A binder at this site on the Bacillaceae bacillithiol system protein YtxJ had to cover a small hydrophobic patch while satisfying the polar loops around it, where histidines, serines and exposed backbone lay among charges of both signs. All structures and binding effects described here were predicted by computation, and none was measured in a laboratory.

Target sequence: MHKISTVEEFEEILQKGKQFAFLKHSTTCPISAHAYEEYTAFAHEHEEVPTYYLHVQEARPLSAHIAETFNIKHESPQVFVFENGEPKWNASHSNITSGALTEQTQK

Starting nanobody: QWQLVESGGGLVQAGGSLRLSCTASGFTGRIDDMGWYRQTAGNEREWVAFIDTEGGGIYADSVEGRFTISRDNAKNTVYLQMNSLKPEDTAVYYCAAEVWDEEEPYRNMYWGQGTPVTVSS

Folding the sequences together gives this model.
């Protein structure tokens, strides 16, 4: 799992057009901590899927950029699966599970 | 002017039950996660249970299976049903709410005044 913080870093990843997962993580709340555990379990189980995350408190411009670029309301925690430079799927809060990530990345 | 108003605390015998409630009002931002922390003398607050706006709840290991969190979004009210209470559950229970800042995409945690719960052996 790789932490990224800038719009430039994100756009470089996006431009490759490959499938990847991306987590907006808040470090201070129990719901986000649980979602992070699920994301970590997914990343460990499926090492073939590139996994990235940001800390919302540290990367506000990037967090806002994603919401504005794709017209998807910002939530925290929030996870995305990107394919071909487009968000295929996203989920927030308690809907962030390793099972859902597996389903969205392995079909 | 925002408020978090707790109720339902008190004295109960071990094995008994209590139901806490907390109503949020006066916030200008969007109320997101709500939940409960507790604090015993000389210790830091520890989280007990939290629930998101979609009804997904999570629990600390020490209370899972005994406590149930729920919420009524229309009333901005969170509830904690505490069953099979133990003396170790004796604490001041604090309502907590995470509220989005109107101008920034981040949340701030807000706290109630606390409601004491005493579980006698």
């Amino acid at each position: 799992m790789h932490k990224i913080s800038t719009v430039e870093e994100f756009e470089e990843i996006l431009q490759k057009g490959k499938q990847f997962a991306f987590l907006k993580h808040s470090t201070t709340c129990p719901i986000s901590a649980h979602a992070y555990e699920e994301y970590t379990a997914f990343a460990h189980e499926h090492e073939e899927v590139p996994t990235y995350y940001l800390h919302v408190q540290e990367a506000r411009p990037l967090s806002a950029h994603i919401a504005e670029t794709f017209n998807i309301k910002h939530e925290s925690p929030q996870v995305f699966v990107f394919e071909n430079g487009e968000p295929k799927w996203n989920a927030s809060h308690s809907n962030i599970t390793s099972g859902a990530l597996t389903e969205q990345t392995q079909k | 002017q925002w408020q978090l108003v707790e109720s339902g605390g008190g004295l109960v015998q071990a094995g008994g039950s209590l139901r806490l409630s907390c109503t949020a009002s006066g916030f200008t931002g969007r109320i997101d996660d709500m939940g409960w922390y507790r604090q015993t003398a000389g210790n830091e607050r520890e989280w007990v249970a939290f629930i998101d706006t979609e009804g997904g709840g999570i629990y600390a290991d020490s209370v899972e299976g005994r406590f149930t969190i729920s919420r009524d979004n229309a009333k901005n009210t969170v509830y904690l049903q505490m069953n099979s209470l133990k003396p170790e559950d004796t604490a001041v229970y604090y309502c907590a709410a995470e509220v989005w800042d109107e101008e920034e995409p981040y949340r701030n945690m807000y706290w109630g005044q606390g409601t004491p719960v005493t579980v006698s052996s």

Numbering is sequential along each chain, with no antibody scheme, and residues belong to the binder unless marked as the target's. At the start, framework W47 and CDR2 covered the patch at target P30 and I31. CDR1 and CDR2 met target H93, while CDR3 reached target C29, R60 and the H74–S76 loop.

## Mutant 1: E54M/G56L

E54M/G56L probably impaired binding severely. In CDR2, E54 had hydrogen-bonded to target N95, and G56 had grazed target I31 and S94. The mutant could not be placed reliably, so crowding by leucine or the loss of a polar partner remained conjecture. The starting design was kept.

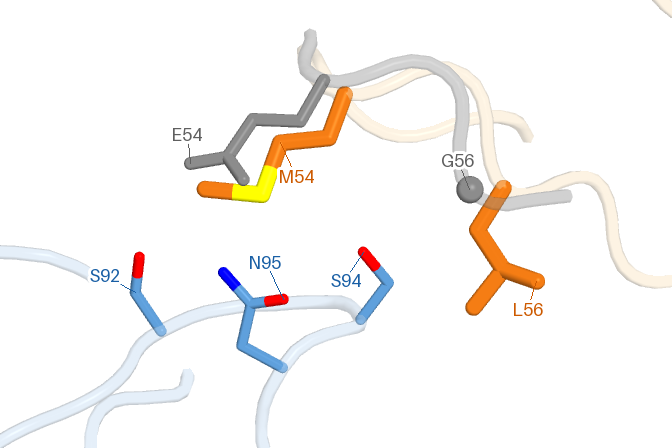
E54M/G56L near target S92, S94 and N95, with old side chains gray, new ones orange and target residues blue. Here and below, any dashes link polar atoms that lie close in one sampled model; the text counts only contacts that most of the models share.

## Mutant 2: D33N/R107Q

The predicted change in binding for D33N/R107Q was an increase. In CDR1, D33 had rested against target I31; asparagine kept that contact, added target C29 and hydrogen-bonded to the target S76 backbone. In CDR3, R107 had bonded to that same backbone, whereas glutamine only brushed target R60.

The pose shifted: R30 lost its salt bridge to target E75, and R30, D32 and Y37 gained bonds to the target backbone. A neutral amide can donate hydrogen bonds where aspartate cannot, which may have helped, though neither swap was tested alone. Both were carried forward.

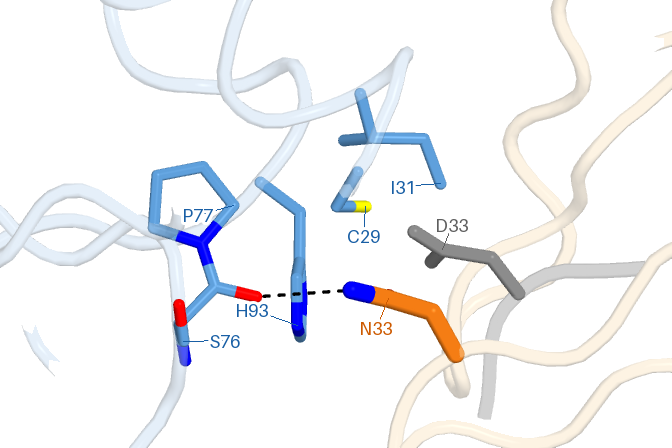
D33N among target C29, I31, S76 and H93.

## Mutant 3: E98S/P105Y

For E98S/P105Y, the computed call was worse than the best design so far. E98 in CDR3 had hydrogen-bonded to target S26 and touched target C29, while serine held no lasting contact, presumably being too short. Tyrosine at 105 lay against target R60, S63 and A64, where proline had hardly reached, but this apparently did not compensate. The pair was dropped.

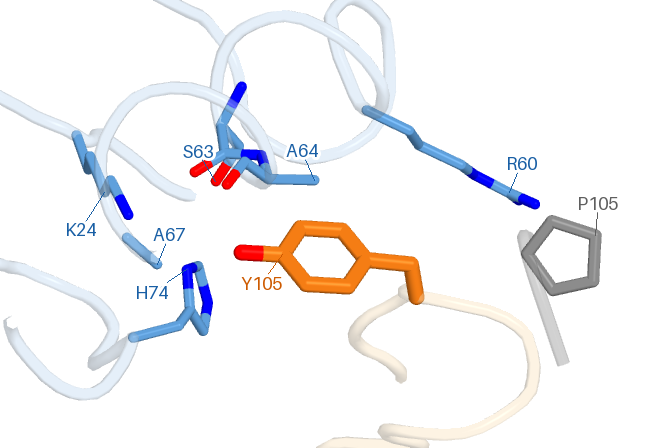
P105Y near target R60, S63 and A64, with the old binder laid onto the new pose.

## Mutant 4: I58M/E98Q

Modelled with the target, I58M/E98Q was seemingly a much weaker binder and was discarded. I58 in CDR2 had covered target P30 and I31, and E98 had engaged target S26 and C29. No dependable pose emerged to show whether losing the branched shape or the charge mattered more.

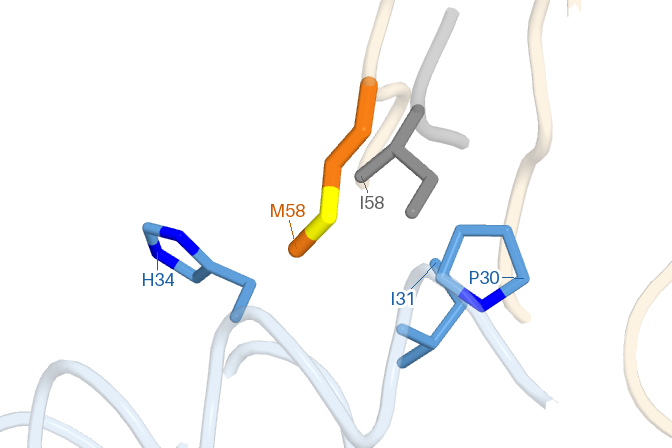
I58M beside target P30, I31 and H34.

## Mutant 5: N33I/W100S

The takeaway for N33I/W100S was that predicted binding deteriorated sharply. Isoleucine touched target C29, I31 and H93, but its hydrocarbon side chain could not keep asparagine's bond to the target S76 backbone. In CDR3, W100 had spread over target R60, S63, A64 and H74, all of which serine let go. Either loss could have been costly, and neither swap was kept.

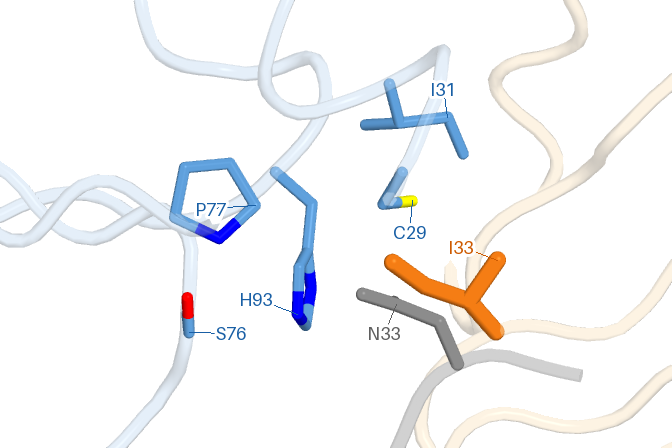
N33I among target C29, I31, S76 and H93.

## Mutant 6: W100Y/P105F

For W100Y/P105F, the expected consequence for complex formation was a gain. Tyrosine retained only target H74 from tryptophan's broad footprint, while phenylalanine took over target A64, which proline had not reached. D52 regained hydrogen bonds to target S94, and Q107 bonded to target H74. Sharing this surface between smaller aromatics may have let the loops settle better. This became the best design so far.

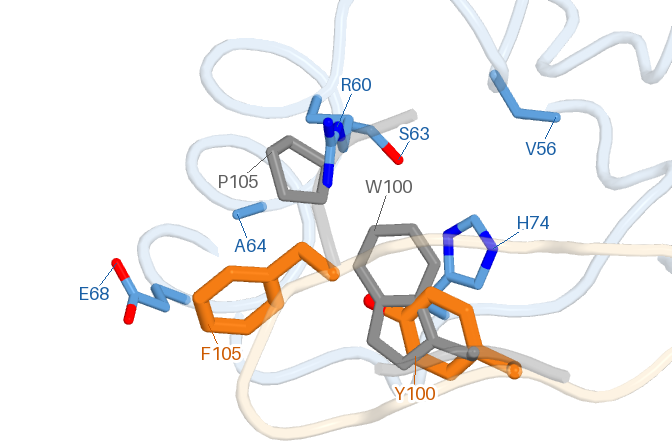
W100Y/P105F near target R60, S63, A64 and H74.

## Mutant 7: N33Y/E54L

N33Y/E54L probably weakened binding a great deal. Tyrosine preserved the bond to the target S76 backbone and added packing on target S76 and H93. Leucine gave up E54's hydrogen bond to target H93, while D32 and D52 lost theirs to target H93 and S94, respectively. Bulk at 33, lost polarity at 54 or both may have disrupted this network. Neither was retained.

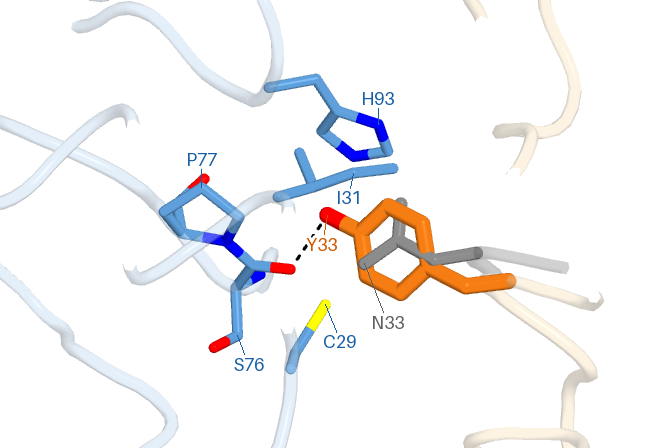
N33Y among target C29, I31, S76 and H93.

## Mutant 8: Y100G/E104K

With Y100G/E104K, computed binding showed a decrease. Glycine left no ring to lie against target H74, and R30 lost its bond to that residue's backbone, although F105 moved into contact with the histidine. Position 104 only skimmed target R60 with either charge, so the missing ring seemed the likelier cause. The mutant was set aside.

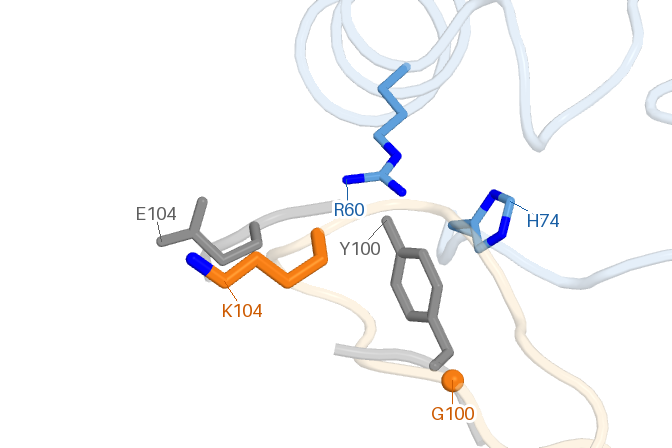
Y100G/E104K beside target R60 and H74.

## Mutant 9: D52H/M109S

The predicted verdict on D52H/M109S was far worse, and it went no further. D52 in CDR2 had sat against target H93 and hydrogen-bonded to target S94, including its backbone; M109 in CDR3 had covered target C29. Histidine might have fitted poorly and serine might have left a gap, but there was no trustworthy pose to confirm either.

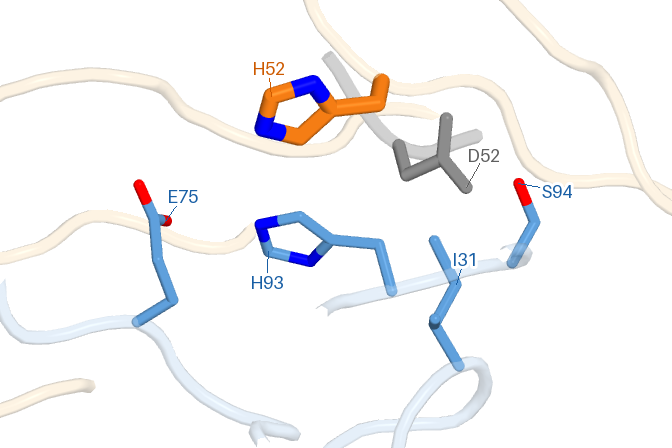
D52H near target I31, E75, H93 and S94.

## Mutant 10: F50V/Y100F

In the modelled complex, F50V/Y100F seemed about as good a binder as the best design so far, which stayed in place. Valine in CDR2 still met target P30 and I31, and phenylalanine still met target H74, suggesting that the ring at 50 and the hydroxyl at 100 were dispensable. New packing by F105 may have helped offset hydrogen bonds lost by N33 and E98.

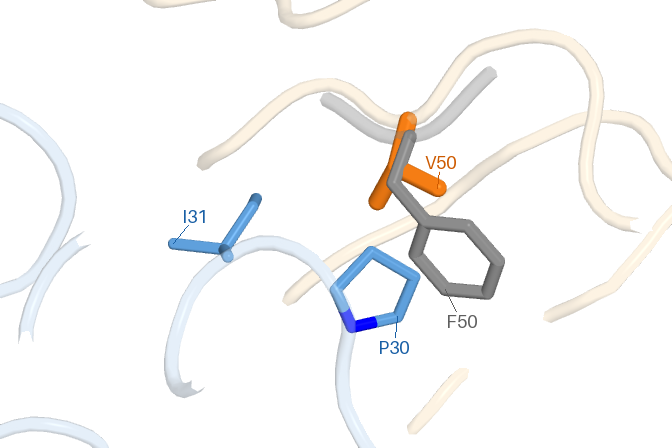
F50V beside target P30 and I31.

## Mutant 11: Y106L/N108T

The upshot of Y106L/N108T was that predicted binding improved. In CDR3, leucine leaned on target R60 as tyrosine had, and position 108 had no persistent target contact before or after. These contacts did not explain the gain. It may have been indirect, since the E104 backbone now bonded to target R60 and Q107 touched target V56. Both swaps joined the best design so far.

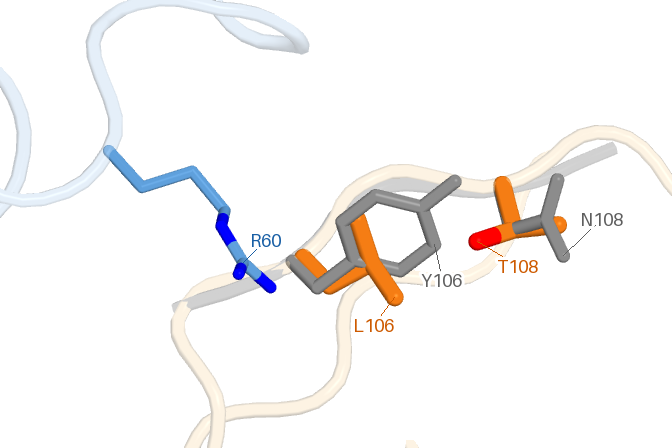
Y106L/N108T with target R60.

## Mutant 12: R30W/Q107N

R30W/Q107N was predicted to impair binding. In CDR1, tryptophan removed a positive charge near target K73 and lay against target K73 and E75, but forfeited arginine's bond to the target H74 backbone. The shorter amide at 107 kept target V56 and H74 but lost target S76. Y37 also released the target T28 backbone, so lost backbone bonds may have outweighed any relief of repulsion. The pair was rejected.

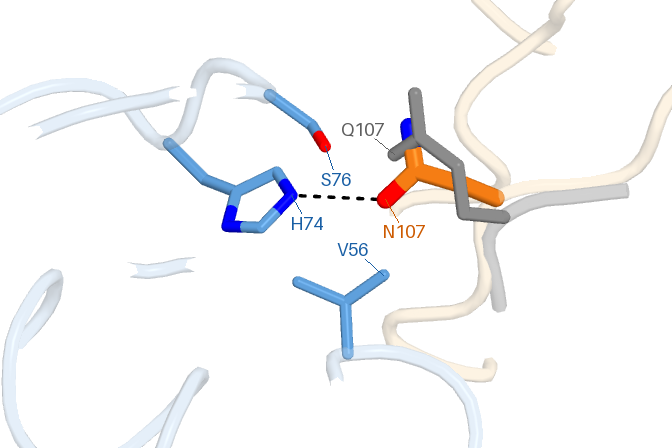
Q107N near target V56, H74 and S76.

## Mutant 13: D52N/G56F

The computed change for D52N/G56F was a large decrease in binding, and neither swap survived. Asparagine removed the charge from the side chain bonded to target S94, while phenylalanine added bulk where glycine had just reached target I31 and S94. CDR2 may have needed the acid, the clearance or both, but the pose was too uncertain to tell.

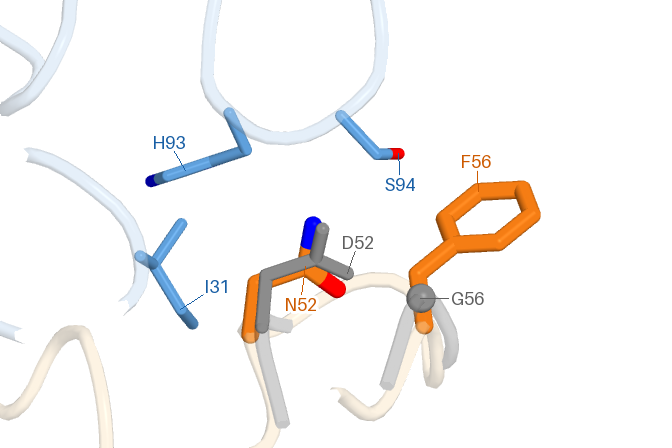
D52N/G56F near target I31, H93 and S94.

## Mutant 14: N33D/I51Q

For N33D/I51Q, the modelled call was worse. Aspartate still touched target C29 and I31 but lost the bond to the target S76 backbone, consistent with a need for a donor. D32 and E54 also lost their bonds to target H93. Position 51 in CDR2 stayed at the fringe of target I31, though an effect of glutamine on the fold could not be excluded. The swaps were dropped.

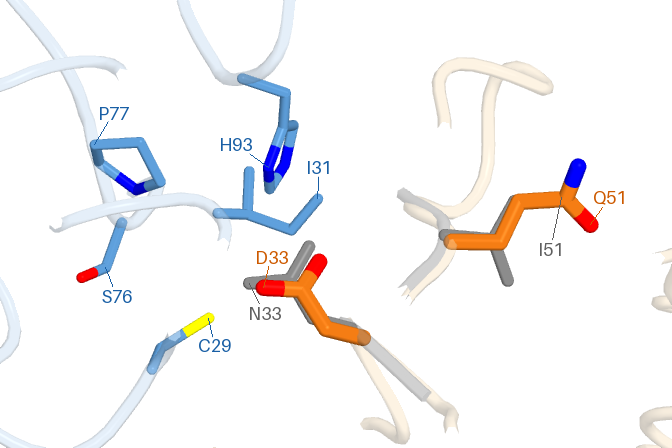
N33D/I51Q with target C29, I31, S76 and H93.

## Mutant 15: F50Y/F105I

Modelled in complex, F50Y/F105I appeared to bind far more weakly. Tyrosine added target C29 to the contacts with target P30 and I31. Isoleucine kept target A64, added target R60 and H74, and bonded to the latter through its backbone. However, R30 lost its hold on target K73 and H74, and N33 left target C29. The local gains may have come at CDR1's expense, and the mutant was not adopted.

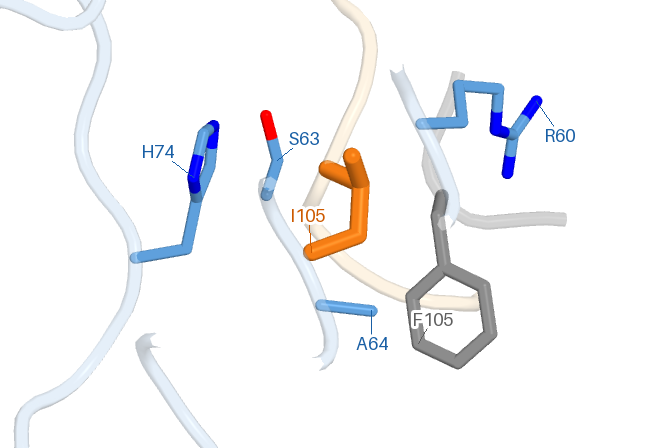
F105I near target R60, S63, A64 and H74.

## Mutant 16: N33D/L106E

The takeaway for N33D/L106E was that expected binding deteriorated. Glutamate kept leucine's packing on target R60 and added a salt bridge. Aspartate traded the bond to the target S76 backbone for one to target H93, which D32 and E54 released. The salt bridge apparently could not make up for this rearrangement, and the best design so far stood.

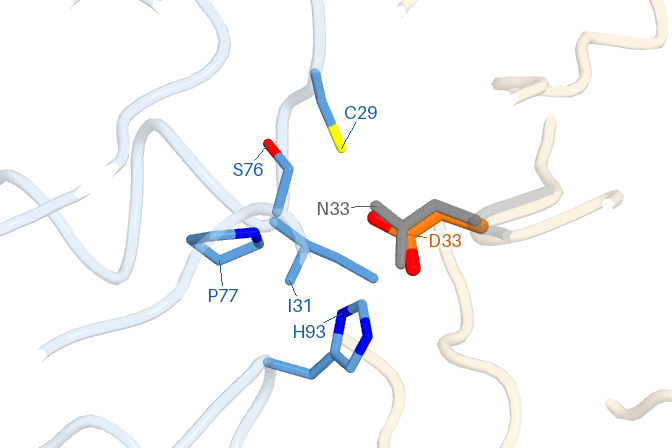
N33D among target C29, I31, S76 and H93.

## Mutant 17: N33D/Y100W

For N33D/Y100W, the predicted consequence for complex formation was a large loss. Aspartate again bonded to target H93 in place of target S76, and it also left target C29. Tryptophan touched only target H74, as tyrosine had. R30 and Y37 lost their bonds to the target backbone, suggesting a wider disturbance that neither swap could be blamed for alone. Both were discarded.

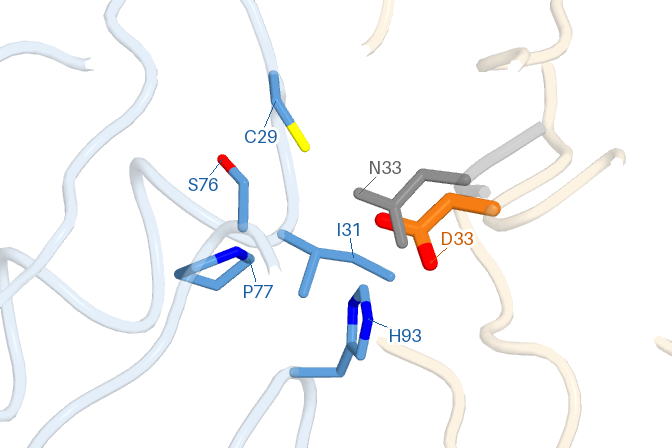
N33D beside target C29, I31, S76 and H93.

## The resulting design and what the target wanted

Mutant 11 was the best overall, carrying D33N/W100Y/P105F/Y106L/R107Q/N108T. It was predicted to bind far better than the start, with a confidently modelled interface.

Final sequence: QWQLVESGGGLVQAGGSLRLSCTASGFTGRIDNMGWYRQTAGNEREWVAFIDTEGGGIYADSVEGRFTISRDNAKNTVYLQMNSLKPEDTAVYYCAAEVYDEEEFLQTMYWGQGTPVTVSS

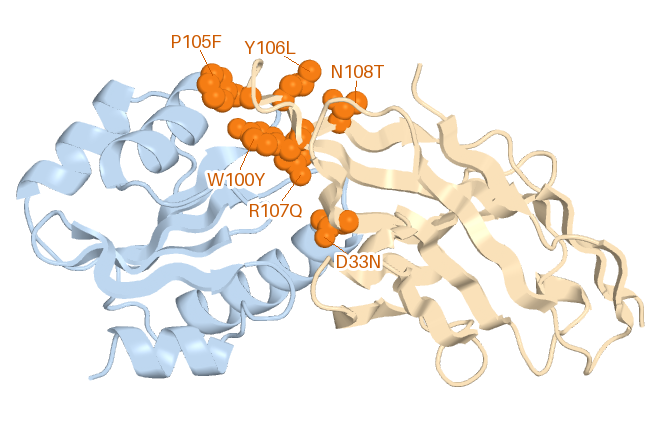
The whole final complex, with the target pale blue, the binder pale orange and side chains that differ from the start as orange spheres.

Because swaps came in pairs, preferences at single positions remained inferences. The predictions favored hydrophobic cover over target C29, P30 and I31, supplied by W47, F50, I58 and M109. Around it, they favored hydrogen bonds to the target backbone from R30, N33, Y37 and D52, with the acids D32 and E54 at target H93 and E98 at target S26. Position 33 seemed to need a compact, neutral donor, as mutants bearing aspartate, isoleucine or tyrosine all fared worse.

In CDR3, the predictions favored tyrosine or phenylalanine at 100 against target H74, phenylalanine at 105 against target A64, leucine at 106 against target R60 (together with T108), and glutamine at 107 reaching target V56, H74 and S76. They argued against replacing D52 or E98, adding bulk at G56, stripping the ring from 100, or accepting extra packing or a salt bridge at the cost of the hydrogen bonds to the target's loops.